Interviewer: A histidine near the end of a helix, followed by two glycines, marks this site on the target, a family 2 glycosyl transferase from Actinomycetes.

The target is MTGPGTDPAHVPELGYVLPLRWEEDSGLDELTFYLRWLSRRARVIVVDGSPDEIFGRHARRWCGLVAHVRPDPALDAANGKVAGVVTGMRAATAEHVVIADDDVRYDAAGLARVRALLDRADLVRPQNHFHPLPWHARWDTARTLLNRSLAADYPGTFGVRRSTFLAMGGYDGNVLFENLELIRTVRAHGGRELRPLDLYVRRLPPDPARFWSQRVRQAYDDLAQPARMAFFLSVLPCLAAGLLHGRHRAVLGCAWPRTRRGG

The starting nanobody is QVQLQESGGGLVQPGGSLRLSCAASGFTFSDYNMRWYRQAPGEEREFVAFIMRKGGRTNYADSVKGRFTISRDNGKNTLYLQMNSLKPEDTAVYFCVATHRNEDPSWGQGTQVTVSS

Computed backbone of the complex, before any changes:
Amino acid sequence: MTGPGTDPAHVPELGYVLPLRWEEDSGLDELTFYLRWLSRRARVIVVDGSPDEIFGRHARRWCGLVAHVRPDPALDAANGKVAGVVTGMRAATAEHVVIADDDVRYDAAGLARVRALLDRADLVRPQNHFHPLPWHARWDTARTLLNRSLAADYPGTFGVRRSTFLAMGGYDGNVLFENLELIRTVRAHGGRELRPLDLYVRRLPPDPARFWSQRVRQAYDDLAQPARMAFFLSVLPCLAAGLLHGRHRAVLGCAWPRTRRGG
Amino acid sequence: QVQLQESGGGLVQPGGSLRLSCAASGFTFSDYNMRWYRQAPGEEREFVAFIMRKGGRTNYADSVKGRFTISRDNGKNTLYLQMNSLKPEDTAVYFCVATHRNEDPSWGQGTQVTVSS
């Protein structure tokens, strides 16, 4: 059954692009464990924009395990993550590719499902796996619905067809939510998005302070540039549409999953 | 409703050339992204080439870059694949595929290309 490279019979090869930028290595052992598991199931490319010392530690730890490269410096302009994604997509050779943030953990069934769905779509958007919450508590129910239908649907991972991604020439990194912009760009170029209701991918709980400050800085940087009218139009209608039952802050906070602390 | 009919396949010697055509009907051809896939006996379908809707932008599998050229004529509702410097590894049934943001891909019936000396 297993030939060289542990190739499953009649299953398309899968690429896995992981853009990464760490200022510290607190999660390195756990990520390395995941990458070892993953490398047997996909051709992994970690595009690592971390400072040189941290990059060097990653290179030593991941030597022989995964492809580990710098973002293309010609691309590293306004948004390092977008440069990392484009670098990784260019380096990939498979037509079916997963792009995933560093807090995403697939299982084997999830990878197989994304690979199969990319026969039918240009972009596959899994659901986030949430820790069980009391879904019918009034306060928690509203937050859960908002998180799942609007901002909590902030995707940390996609399946994508490499051919479509490369032909569209990348995507705009000068927006508030770059992962949502990738989806918009694929659709604007005639690509098909599938979002299966039964495909879940686990996200590690974020550090609330780090996750919030990163998104706030990105939001202010995006807004300070000549930003897309669409972004202002999307934020303002949400604020004006009565999500403000004293929850102005909760609308923005509900965009950021709180599950990173679950462990 | 989407109808795709490939033609232009055949037997050719290594190093030779073929031009495949895919006639499209039953939809607004210029609104669809178009692809060529191929399938060798006992193998999975393999991406070959992509051309974006309304023309222009293209992408190729690494195995065919520099040898194959995808093009489209929206006035004739026809997709093309010019295949040069053909190799025995290019032997396969070639499929024309039409995709749109709101529906499943539509596949043609395929045309056989055989590269053999």

How do they meet?

Designer: That histidine is target H189, numbering each chain sequentially rather than by an antibody scheme. The binder's CDR2 covers it and nearby A167, CDR1 reaches target D122, and CDR3 faces several target arginines. Every structure and binding effect here is computed, not measured.

Interviewer: Call the best design so far the baseline. In the first trial, are R53W and D104V likely to make the binder stickier?

Designer: No, likely far less sticky. Binder R53 hydrogen-bonds to the backbone of target A188, and D104 forms salt bridges with target R120 and R192. Valine cannot replace that charge, but the variant has no reliable pose, so either replacement could be responsible.

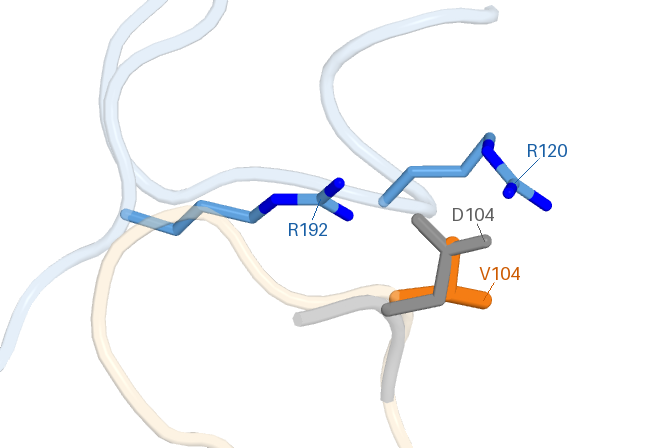
D104V overlaid on the baseline pose, with the old side chain gray, the new one orange, and target R120 and R192 blue. Dashes in these pictures mark polar contacts in a single prediction; some don't hold up in repeat predictions, and the text doesn't count them.

Interviewer: How does the R35K, F50H, D104N variant compare with the baseline in affinity?

Designer: It is predicted to fall far short. Binder R35 pairs with target D122 and hydrogen-bonds to T164, while F50 rests against target S163, T164 and A167. The new contacts are uncertain, though lysine offers fewer hydrogen bonds, histidine is more polar, and asparagine removes the charge at 104.

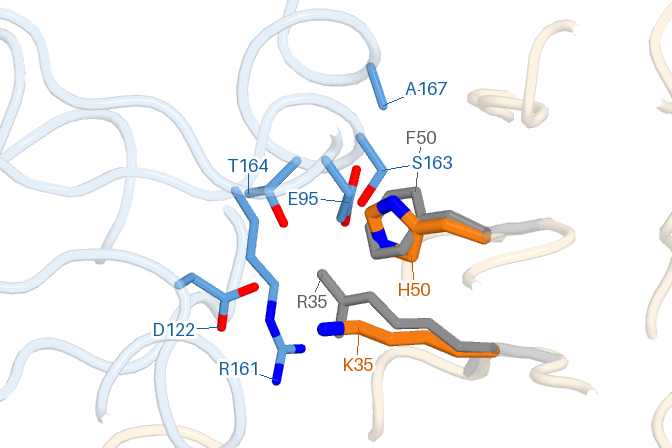
R35K and F50H overlaid on the baseline pose near target D122, T164 and A167.

Interviewer: Is the M52F, R53K, R57K variant worse at binding, or better?

Designer: Worse, by prediction. Binder M52 lies against target A167, M168 and H189, and both arginines hydrogen-bond to target backbone. No dependable pose emerges, but charge is preserved, so shape or hydrogen-bond geometry may matter.

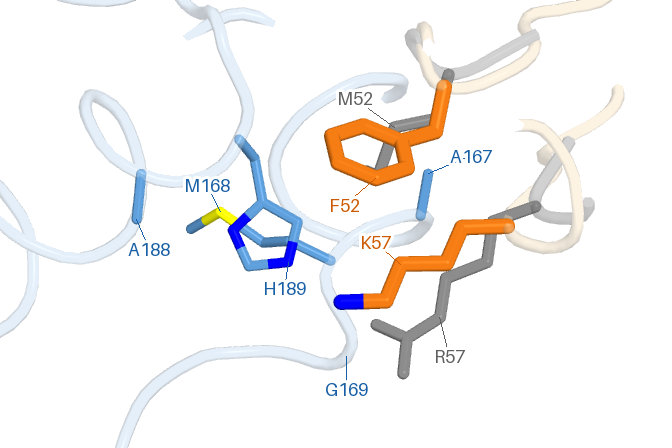
R57K and M52F beside target A167, M168 and H189.

Interviewer: Would you expect N33H, R35D and F50T to help the binder engage?

Designer: No, they should hinder it greatly. Binder N33 hydrogen-bonds to the backbone of target H189 and G190, where a ring may fit poorly. Aspartate at 35 could repel target D122, and threonine shrinks 50, but the variant cannot be placed reliably.

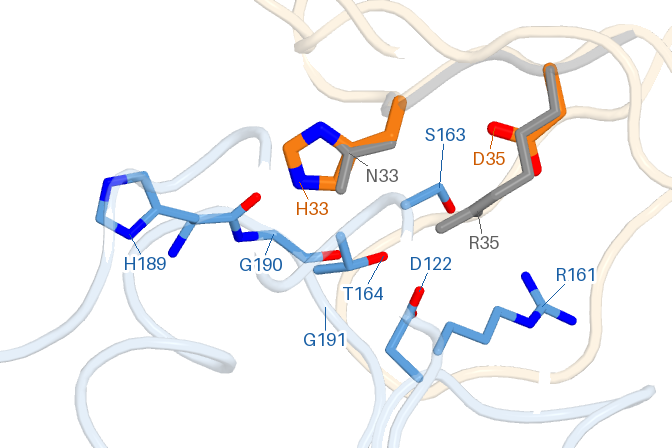
R35D and N33H overlaid on the baseline pose near target D122, H189 and G190.

Interviewer: How does N33S, R53S, R101K stack up against the baseline?

Designer: Far behind in predicted binding. The serines may be too short to reach the target backbone as N33 and R53 do. Binder R101 touches target R187 despite their like charges, a mismatch lysine would keep. The new arrangement is unresolved.

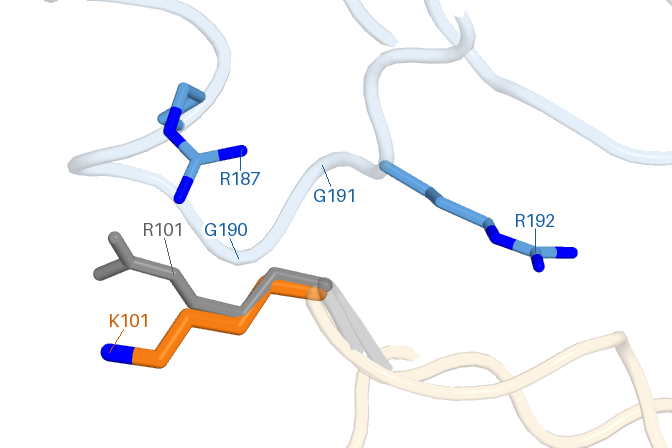
R101K overlaid on the baseline pose near target R187 and R192.

Interviewer: Are M52F, H100R and E103Q likely to make it stickier?

Designer: No, likely much less sticky. Binder H100 only grazes target G190 and R192, and E103 bonds to R192 through its own backbone. A more positive CDR3 may repel that arginine, or phenylalanine may crowd the pocket around 52. No trustworthy pose settles it.

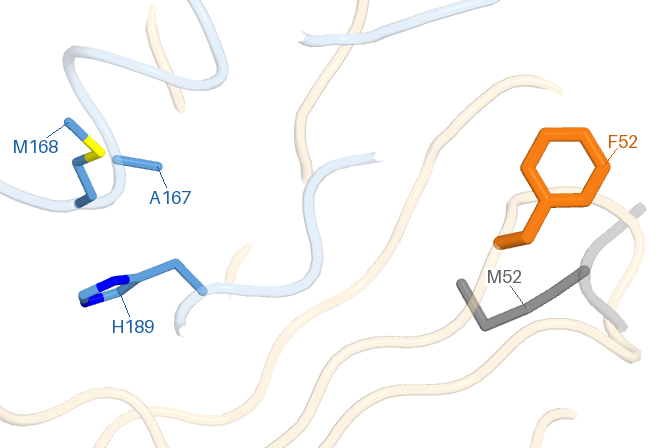
M52F beside target A167, M168 and H189.

Interviewer: How does the affinity of N33I, M52F, R53P compare?

Designer: It is computed to fall far below the baseline, with no clear placement. Isoleucine lacks the hydrogen-bonding amide of binder N33, and proline removes R53's reach while constraining the loop. M52F never appears alone, so its share is unknown.

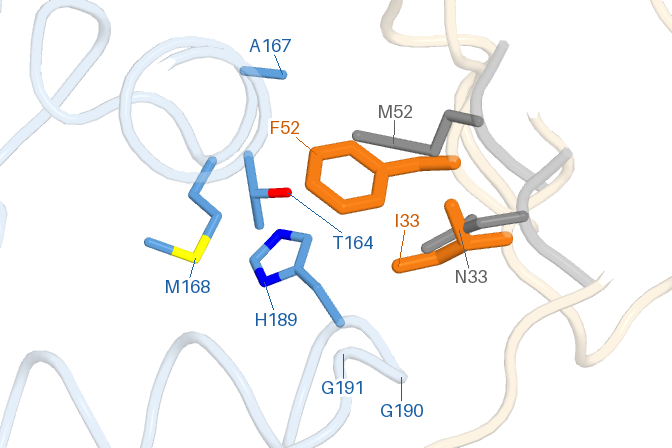
M52F and N33I beside target A167, H189 and G190.

Interviewer: Is N33Y, R35Y, N59G a worse binder than the baseline, or a better one?

Designer: Far worse, as modelled. Tyrosines may crowd the polar contacts of binder N33 and R35, and glycine removes the side chain that N59 lays against target S163 and L166. Without a credible pose, that remains inference.

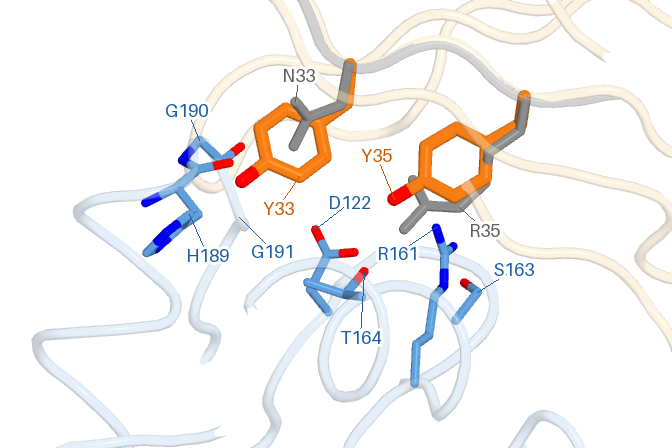
R35Y and N33Y overlaid on the baseline pose near target D122, T164 and H189.

Interviewer: Would you expect R35K, N59K and R101F to help engagement?

Designer: No, they should hinder it severely. Phenylalanine removes the like charge beside target R187, but any benefit is outweighed. Lysines may not reproduce binder R35's bonding or N59's fit, although their contacts cannot be read reliably.

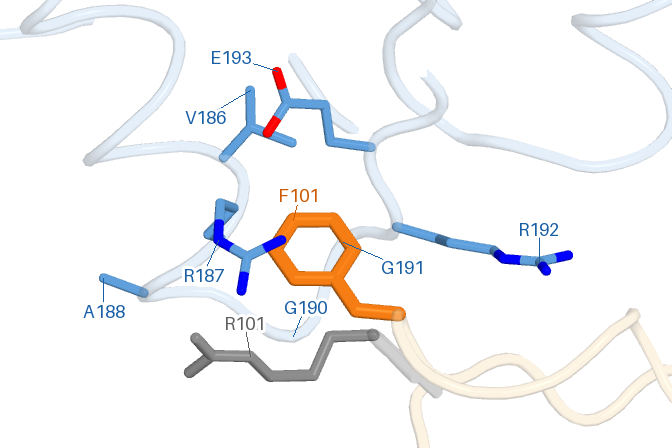
R101F overlaid on the baseline pose near target R187 and E193.

Interviewer: Where does F50W, R57S, P105R stand on binding?

Designer: Far behind the baseline in the prediction. Binder P105 leans on target R120, so arginine there would face positive charge. Tryptophan may be too bulky at 50, and serine too short to replace R57's backbone bonds. The pose is again uncertain.

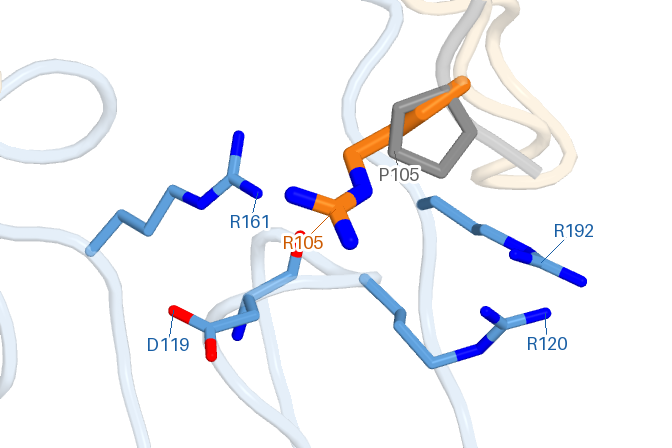
P105R overlaid on the baseline pose near target R120 and R161.

Interviewer: Are R57K and P105D likely to make it stickier?

Designer: Yes, likely stickier, and this variant replaces the starting design as the baseline. Binder D105 still touches target R120, adds a backbone-to-backbone hydrogen bond with it, and forms a salt bridge with R161. Binder R35 also gains a bridge to target E95. K57 stays against target A167 but loses the arginine's backbone bonds. The added acid plausibly suits this basic patch, though neither replacement is isolated.

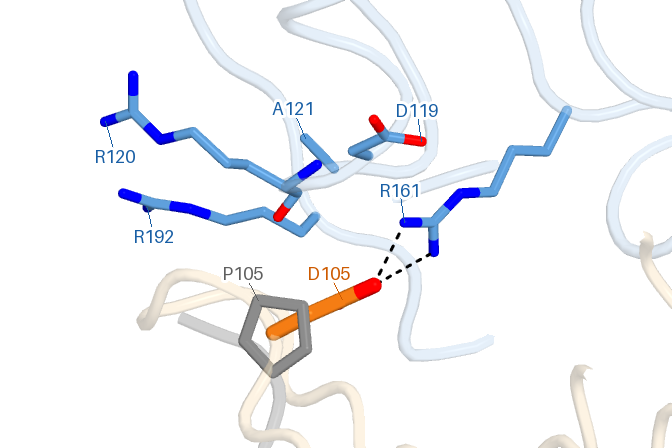
P105D beside target R120 and R161.

Interviewer: How does adding N33S and D104Y compare with that baseline?

Designer: Its predicted affinity falls far short. Tyrosine cannot keep D104's salt bridges to target R120 and R192, and serine may miss the backbone that binder N33 reaches. There is no firm pose to confirm either explanation.

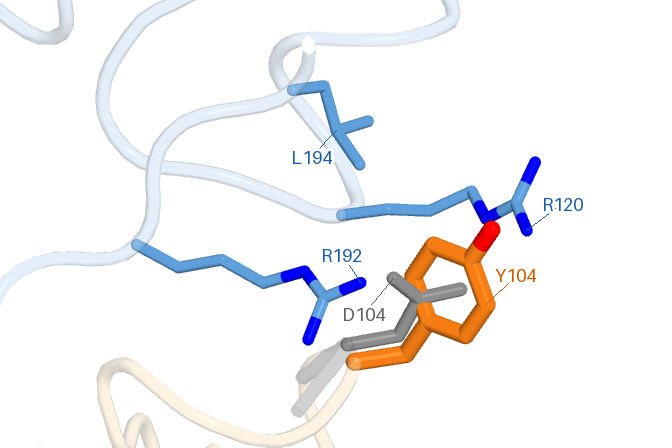
D104Y beside target R120, R192 and L194.

Interviewer: Does M52Y, R53Y, D104S bind worse than the baseline, or better?

Designer: It is predicted to bind worse. Binder Y52 keeps target H189 but loses A167 and M168. Y53 rests on target H189 and G190 without the bond to A188. S104 trades the salt bridges for a hydrogen bond to target R192, which loses its bond to binder E103. Binder K57 gains a bond to the backbone of target A167, apparently too little to compensate.

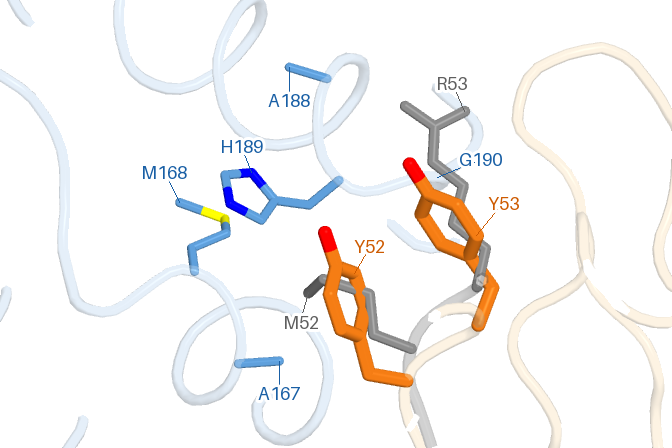
R53Y and M52Y beside target A188, H189 and G190.

Interviewer: How does F50I, D104E, D105E stack up?

Designer: Ahead of the baseline in predicted binding, so these replacements carry forward. Binder E104 keeps the bridges to target R120 and R192. E105 keeps the bridge to target R161, but loses R120 and approaches the like-charged D122. I50 touches only target S163.

Elsewhere, binder K57 gains hydrogen bonds to target H189 and the M168 backbone, N59 shifts from target S163 to A167, and R35 loses target E95. The smaller isoleucine may let CDR2 settle differently, but these mixed changes do not clearly explain the gain.

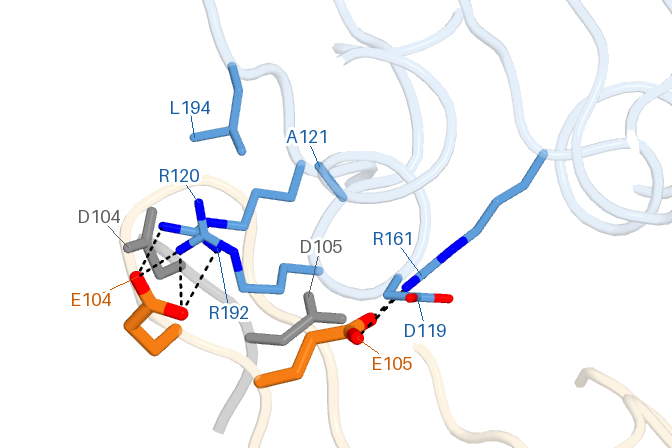
D105E and D104E beside target R120, R161 and R192.

Interviewer: Which design is best overall?

Designer: That one, carrying F50I, R57K, D104E and P105E relative to the start. It is predicted to bind far better than the starting design, with moderate confidence in its interface.

Its sequence is QVQLQESGGGLVQPGGSLRLSCAASGFTFSDYNMRWYRQAPGEEREFVAIIMRKGGKTNYADSVKGRFTISRDNGKNTLYLQMNSLKPEDTAVYFCVATHRNEEESWGQGTQVTVSS

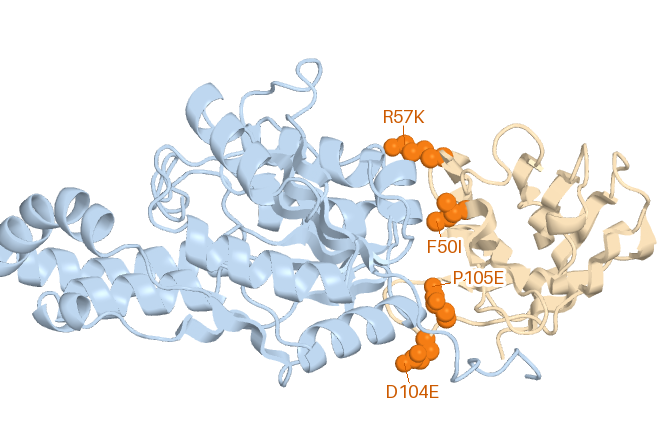
The final complex, with the target pale blue, the binder pale orange, and side chains that differ from the start as orange spheres.

Interviewer: What does this target want from a binder?

Designer: The predictions favor acids at binder 104 and 105, facing target R120, R192 and R161. They favor keeping binder N33 and R53 for hydrogen bonds to the backbone around target H189, R35 for target D122 and T164, and flexible, hydrophobic M52 against target A167 and H189. Isoleucine at binder 50 and lysine at 57 suit the neighboring helix.

They disfavor combinations that neutralize 104, add positive charge to CDR3, replace N33 or R35, or put aromatic rings at 52 or 53. Every trial changes several residues, so these preferences are inferred from combinations.